# Reading a minibinder's interface with a DUF2291 protein, change by change

The target is a DUF2291 domain-containing protein from Halotalea alkalilenta, or possibly one domain of it. Its binding site combines a leucine-rich N-terminal helix, loops bearing hydrophobic side chains, and polar helical surfaces.

Target sequence: MSTVTIKHAALLLLLVGSSGFTLVPRDEVAQAGASGQRATLDAGQLFGQNIVPYARAHAAPLTEVARAIDENFDAACQRYGRQASQAFPCSFWVHAQGSIESIDSGSRVGKAPLVDTGVEDKPVALLVGPVIPGTAVRDAFPELSYDDFGDQGAFARFSSALNDQVRAVIEARGPLEVGQQLSFNAVFSAWDGSDAAFELIPVEFDPPPATDGAAAP

The binder is a 64-residue minibinder with three helices.

Starting sequence: NYKEELRRAALELFYEELREILDEREEGEFAGEEDFYEEARRLIYKWNNYIMYDDLAELVAEAI

Computed backbone of the complex, before any changes:
Amino acid sequence: MSTVTIKHAALLLLLVGSSGFTLVPRDEVAQAGASGQRATLDAGQLFGQNIVPYARAHAAPLTEVARAIDENFDAACQRYGRQASQAFPCSFWVHAQGSIESIDSGSRVGKAPLVDTGVEDKPVALLVGPVIPGTAVRDAFPELSYDDFGDQGAFARFSSALNDQVRAVIEARGPLEVGQQLSFNAVFSAWDGSDAAFELIPVEFDPPPATDGAAAP
Amino acid sequence: NYKEELRRAALELFYEELREILDEREEGEFAGEEDFYEEARRLIYKWNNYIMYDDLAELVAEAI
Repeated sequence: MSTVTIKHAALLLLLVGSSGFTLVPRDEVAQAGASGQRATLDAGQLFGQNIVPYARAHAAPLTEVARAIDENFDAACQRYGRQASQAFPCSFWVHAQGSIESIDSGSRVGKAPLVDTGVEDKPVALLVGPVIPGTAVRDAFPELSYDDFGDQGAFARFSSALNDQVRAVIEARGPLEVGQQLSFNAVFSAWDGSDAAFELIPVEFDPPPATDGAAAP
Repeated sequence: NYKEELRRAALELFYEELREILDEREEGEFAGEEDFYEEARRLIYKWNNYIMYDDLAELVAEAI
């Protein structure tokens, strides 16, 4: 058995263990899911009924969030973001605008770089799938925590199901074209403000204008 | 199945990025091991939705 082979396997196990993740056997997870419990949280229902309205209420202009991150990331996270624990990145709800500069339709993580975003110092891109990386939708919603799931596999699967809803939002928007002007609510995660670009995960295109409504006494 | 195809595509992207940081480590591009472990941890969080026990077990089995 080669030393390189053993080192790669040991390194992979170290990376998994040091990140605090608990591995769940695929067959064990499938059997638990197949029990068919009505108490299972529906990601599509939560996304449409709770997460999208939450984004509408809490999204800040991307230009404001970008400026705050550039000044002091920790303060920006405290004011505009959500960080579930020290082990998580900070996740931010934003309202963004821009025109599509290009579309990389050959990549499995599709990106559409934007121009005219008001963000001068850092590239902005819209993620359009079909592979949606990251856990920002789950992590930015304060009513979801690891403790609600008690199981890393279930926690990860729920995040994946929320990203399926992002894909549905993108598909429902219809064909995207270079030069198209977009207005949308999105989420992104950042660790320390040194990220090379803002990569935005859209949750709603053409959201209604923010309003306090008559419900506020 | 389309969902399984997407998961496999995401897993391939994870392995590609993991290989890049492993190559950087072998080339001495990290200031220290702490910087490497932090970069790897962040990569695992990025792809956590798609990493399953059997996928890692297959990788370990192939490494042996």

All structures and binding effects described here are computed predictions, not measurements. Each step alters the parent sequence, meaning the best design so far. Changes are always in the binder, and target residues are marked as such.

## E12P/Y50R

What follows from proline in helix 1 and arginine in the loop before helix 3?

Prediction: The effect is strongly negative, and both changes are dropped. Glu12 has no steady contact in the parent, while Tyr50 hydrogen-bonds to the backbone of target Ile132. The variant cannot be placed reliably on the target. Proline may disrupt the helix, or arginine may be a poor substitute for the ring.

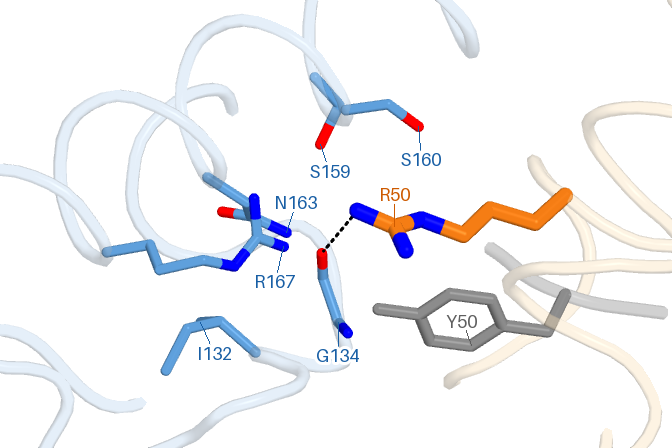
Y50R near target Ile132 and Arg167, with the old side chain gray, the new one orange and target residues blue. Throughout, dashed lines are the polar contacts of just the one model drawn; some don't hold up in repeat predictions, and the text doesn't count them.

## V60A

Does a smaller side chain in helix 3 matter?

Prediction: The effect is neutral, so the parent stays. Val60 rests against target Ala9, whereas alanine finds no steady partner. Packing by binder Ala40 and Asn48 also lapses, suggesting that these contacts contribute little here.

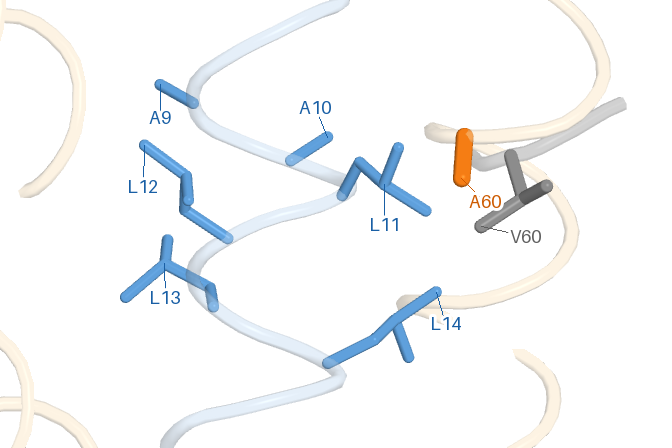
V60A beside target Ala9 through Leu14.

## D54E

How does a longer acid in helix 3 fare?

Prediction: Binding is computed to be about the same, and the change is not kept. Asp54 forms a salt bridge with target Arg26, while glutamate only lies against it. That charge pair appears dispensable.

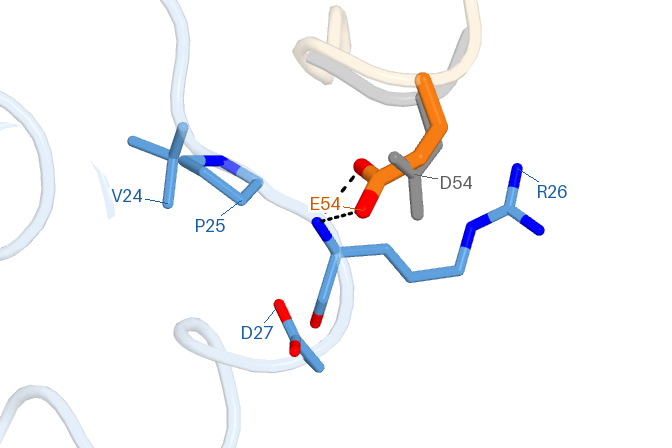
D54E near target Pro25 and Arg26.

## R41W/K46E

What if helix 2 takes a tryptophan and a charge reversal?

Prediction: The pair is computed to be very unfavorable and is discarded. In the parent, Arg41 touches target Ser19, and Lys46 lies on target Pro133 with a backbone-to-backbone hydrogen bond to target Gly134. No dependable binding arrangement emerges for the variant, and either the bulky ring or the new acid could be responsible.

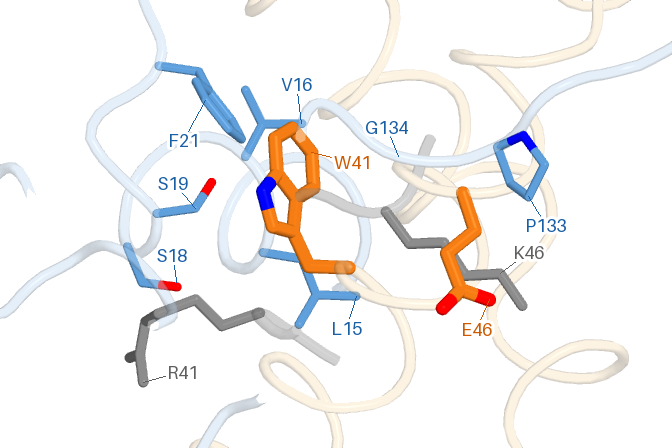
R41W/K46E laid onto the parent's pose, near target Ser19, Pro133 and Gly134.

## A63R

What does arginine do near the end of helix 3?

Prediction: The effect is sharply negative, so alanine remains. Ala63 sits against target Thr5, but with arginine the binder's placement becomes uncertain. A long, charged side chain may fit poorly there, though this one small contact hardly explains so large a loss.

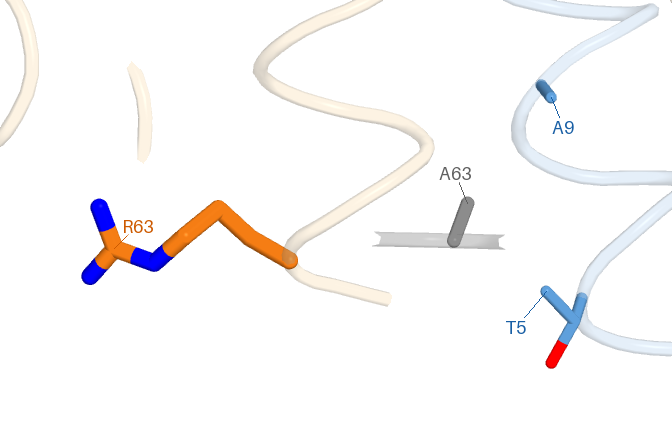
A63R laid onto the parent's pose, beside target Thr5 and Ala9.

## E12V/E26S

Does removing two acids from helix 1 make a difference?

Prediction: There is essentially no effect, and the parent is retained. Position 12 has no steady contact with either side chain, and serine gives up Glu26's glancing touch on target His8. Neither acid seems important in this pose.

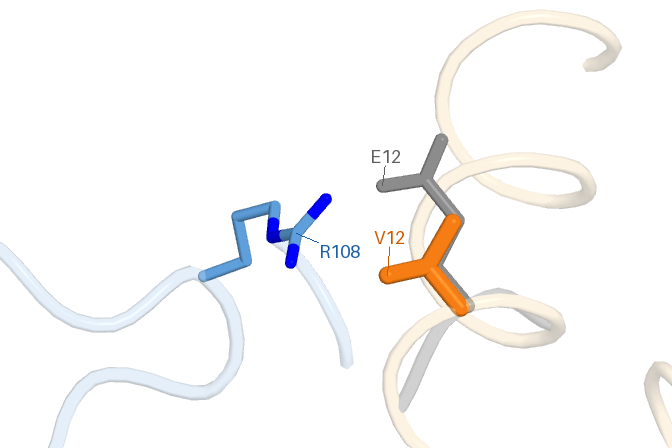
E12V near target Arg108.

## R41Y

What happens with tyrosine at position 41 of helix 2?

Prediction: The effect is positive, and R41Y joins the parent sequence. Where arginine touched target Ser19, tyrosine packs against target Trp191 and hydrogen-bonds to the backbone of target Ala87. A ring tipped with a hydroxyl plausibly suits this mix of aromatic surface and exposed backbone.

The binder also shifts. Its Tyr45 gains a hydrogen bond to target Arg138, its Leu6 reaches target Val131, and its Arg7 leaves the like-charged target Arg26. Some packing is lost, including binder Phe36 on target Leu11.

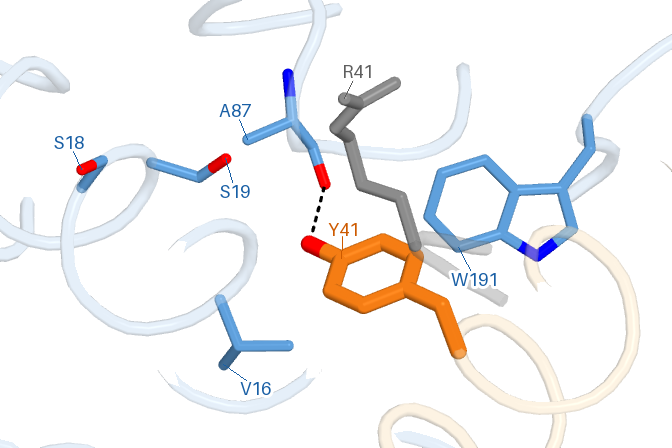
R41Y among target Ser19, Ala87 and Trp191.

## Y37F/E38L

How does a more hydrophobic helix 2 perform?

Prediction: The computed effect is neutral, and neither change is carried forward. Tyr37 has no steady partner in this parent, while phenylalanine meets target Leu13. Leucine loses Glu38's faint contact with target Trp191. The added hydrophobic contact brings no evident net gain.

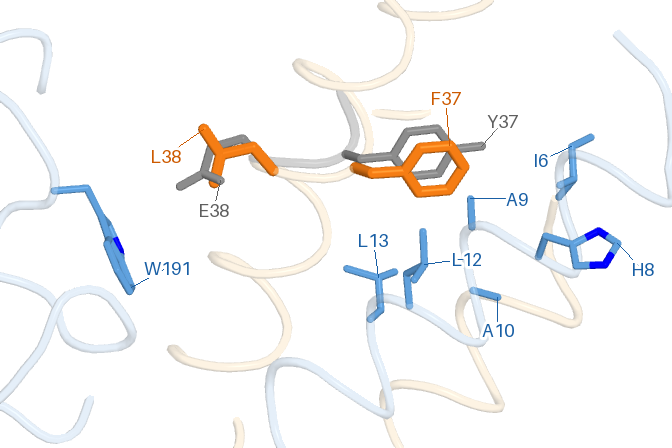
Y37F/E38L near target Leu13 and Trp191.

## L6H/W47Y

What comes of histidine in helix 1 and tyrosine in helix 2?

Prediction: The result is computed to be strongly unfavorable, so both are rejected. Leu6 covers target Pro130 and Val131, whereas histidine contacts target Pro130 and Arg167. Trp47 spans target Val131 and Pro133, but the smaller tyrosine reaches only the proline. Both positions let go of target Val131, which may explain the loss without showing which change matters more.

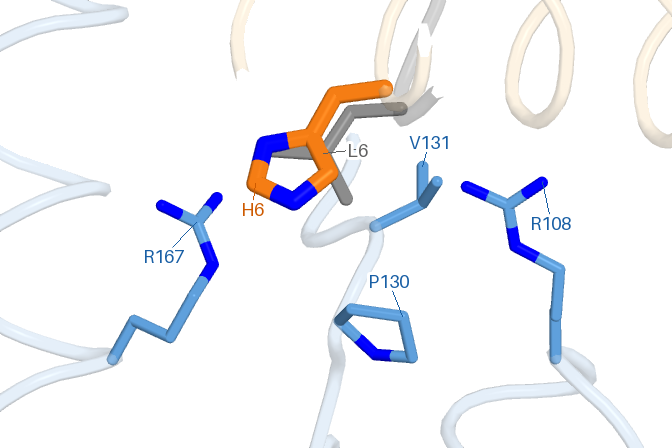
L6H beside target Pro130, Val131 and Arg167.

## L6A/A9R

What if one helix 1 side chain shrinks while another grows?

Prediction: The effect is negative by a wide margin, and the parent stands. Alanine at position 6 only grazes target Val131 and loses target Pro130. Position 9 moves from target Arg108 to target Val131 when it becomes arginine. The binder shifts, and its Tyr45 loses the hydrogen bond to target Arg138. Lost hydrophobic cover and a positive charge near target Arg108 are both plausible causes.

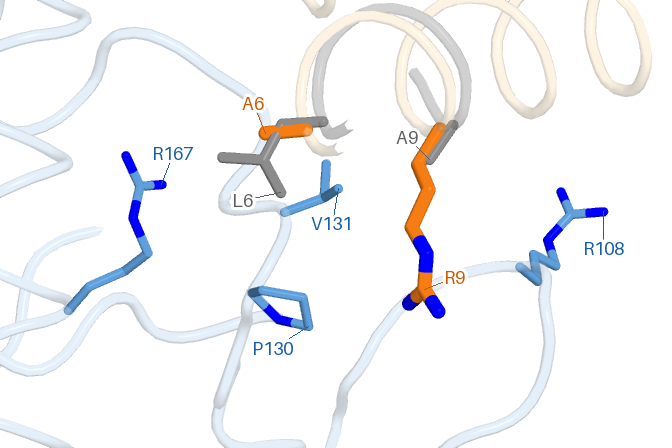
L6A/A9R near target Arg108, Pro130 and Val131.

## R42F

How does phenylalanine compare with arginine at position 42 of helix 2?

Prediction: The change is computed to be highly unfavorable and is dropped. Arg42 lies against target Trp191 and forms a salt bridge with target Asp192. With phenylalanine, no reliable complex is predicted. A ring could pack on tryptophan but cannot pair with an acid, so the charge probably matters.

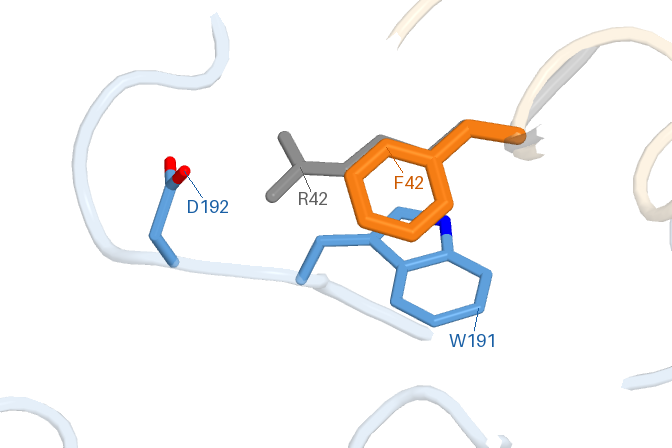
R42F laid onto the parent's pose, beside target Trp191 and Asp192.

## N48Q/N49S

What does resizing two polar loop residues do?

Prediction: The pair is computed to be favorable, and both enter the parent sequence. Asn48 only brushes target Gln152 and Ala156. The longer glutamine hydrogen-bonds to target Arg138 and Gln152 and packs against target Thr135 and Ala156.

Ser49 keeps Asn49's hydrogen bond to the backbone of target Gly134. It adds one to target Ser159 and a backbone hydrogen bond with target Ser160, while giving up packing on target Thr135. The pair seems to match this polar surface better, though the credit cannot be divided.

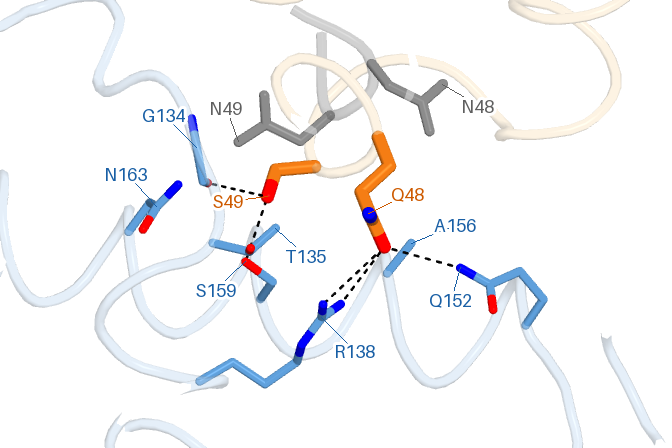
N48Q/N49S among target Gly134, Arg138, Gln152 and Ser159.

## L13I

Does side-chain branching matter in helix 1?

Prediction: The effect is negligible, and leucine stays. Leu13 touches target Arg108 and Val131, while isoleucine keeps only the arginine. Contact with the valine seems optional from this position.

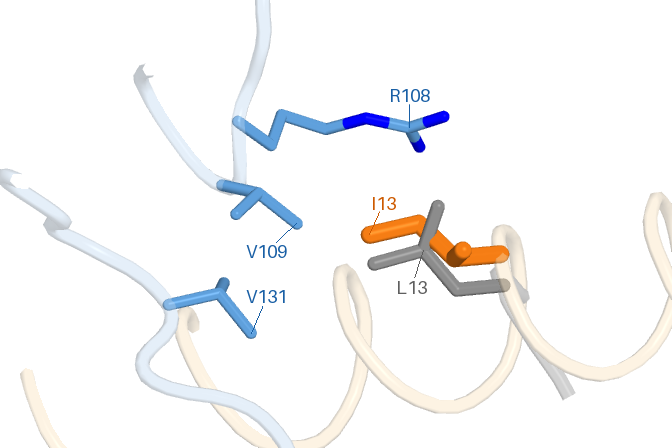
L13I near target Arg108 and Val131.

## Y50I/A61Q

What results from isoleucine in the loop and glutamine in helix 3?

Prediction: The effect is heavily negative, and neither is kept. Tyr50 packs on target Val131 and Ile132 and hydrogen-bonds to target Arg167 and the Ile132 backbone. Isoleucine, with no ring or hydroxyl, scarcely reaches this surface. Binder Gln48 and Ser49 also lose hydrogen bonds, to target Arg138 and Ser159 respectively. Position 61 has no steady contact before or after, making Y50I the likelier cause, although it is not tested alone.

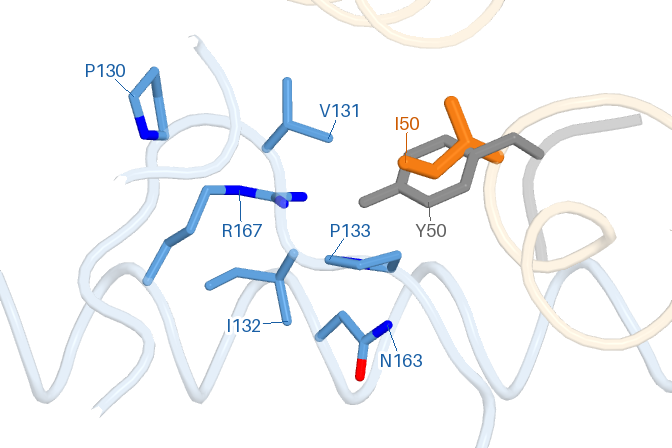
Y50I near target Val131, Ile132 and Arg167.

## Y53V/D54E

How do valine and glutamate fare together in helix 3?

Prediction: The effect is positive, and both are carried forward. Tyr53 skims target Leu14 and Gln152, whereas the compact valine settles against target Gln152. Position 54 has no steady contact either way. Elsewhere, binder Tyr2 meets target Arg167, binder Tyr37 meets target Leu11, and binder Lys3 moves away from the like-charged target Arg167. Valine may allow better seating. D54E alone was neutral, but in a different parent, so its contribution remains open.

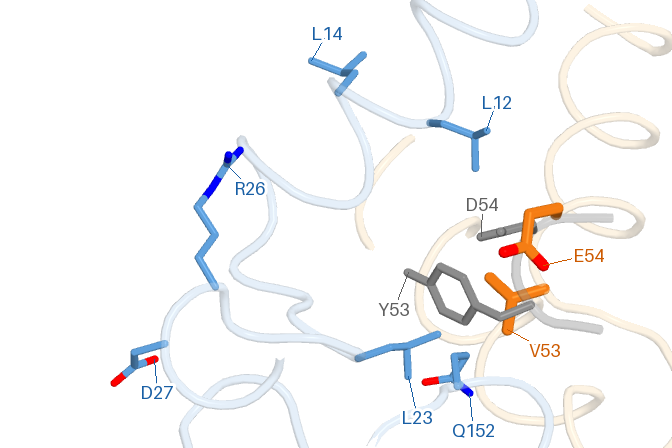
Y53V/D54E near target Leu14, Arg26 and Gln152.

## The final design

The best design carries R41Y/N48Q/N49S/Y53V/D54E. Its predicted binding is far more favorable than the starting design's, and its interface is modelled with confidence.

Final sequence: NYKEELRRAALELFYEELREILDEREEGEFAGEEDFYEEAYRLIYKWQSYIMVEDLAELVAEAI

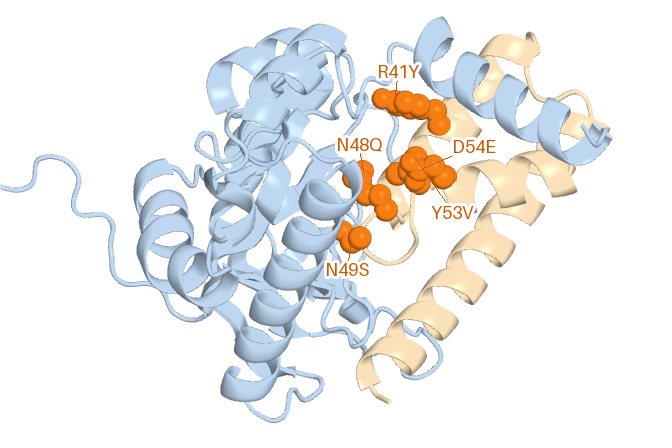
The final complex, with the target pale blue, the binder pale orange and side chains that differ from the start as orange spheres.

## What this target wants from a binder

The predictions favor an interface centered on binder helix 2 and the following loop. Around target Trp191, they prefer tyrosine at position 41, for packing and a backbone hydrogen bond, and arginine at 42, to pair with target Asp192. Binder Tyr45, never varied, adds aromatic packing and hydrogen bonds to target Arg138 and Asp139.

The hydrophobic stretch from target Pro130 to Pro133 appears to want substantial cover from binder Leu6, Trp47 and Tyr50, with the tyrosine also bonding to target Arg167. The adjacent polar surface favors glutamine at 48 with serine at 49. A compact valine at 53, tested alongside Glu54, suits the edge at target Gln152.

The predictions argue against phenylalanine at 42 and arginine at 63. On evidence from paired changes only, they also discourage proline within helix 1, arginine at 9, tryptophan at 41, an acid at 46, and smaller or more polar replacements at 6, 47 and 50. The conservative or trimming changes tried at positions 13, 26, 37 and 60 make little predicted difference.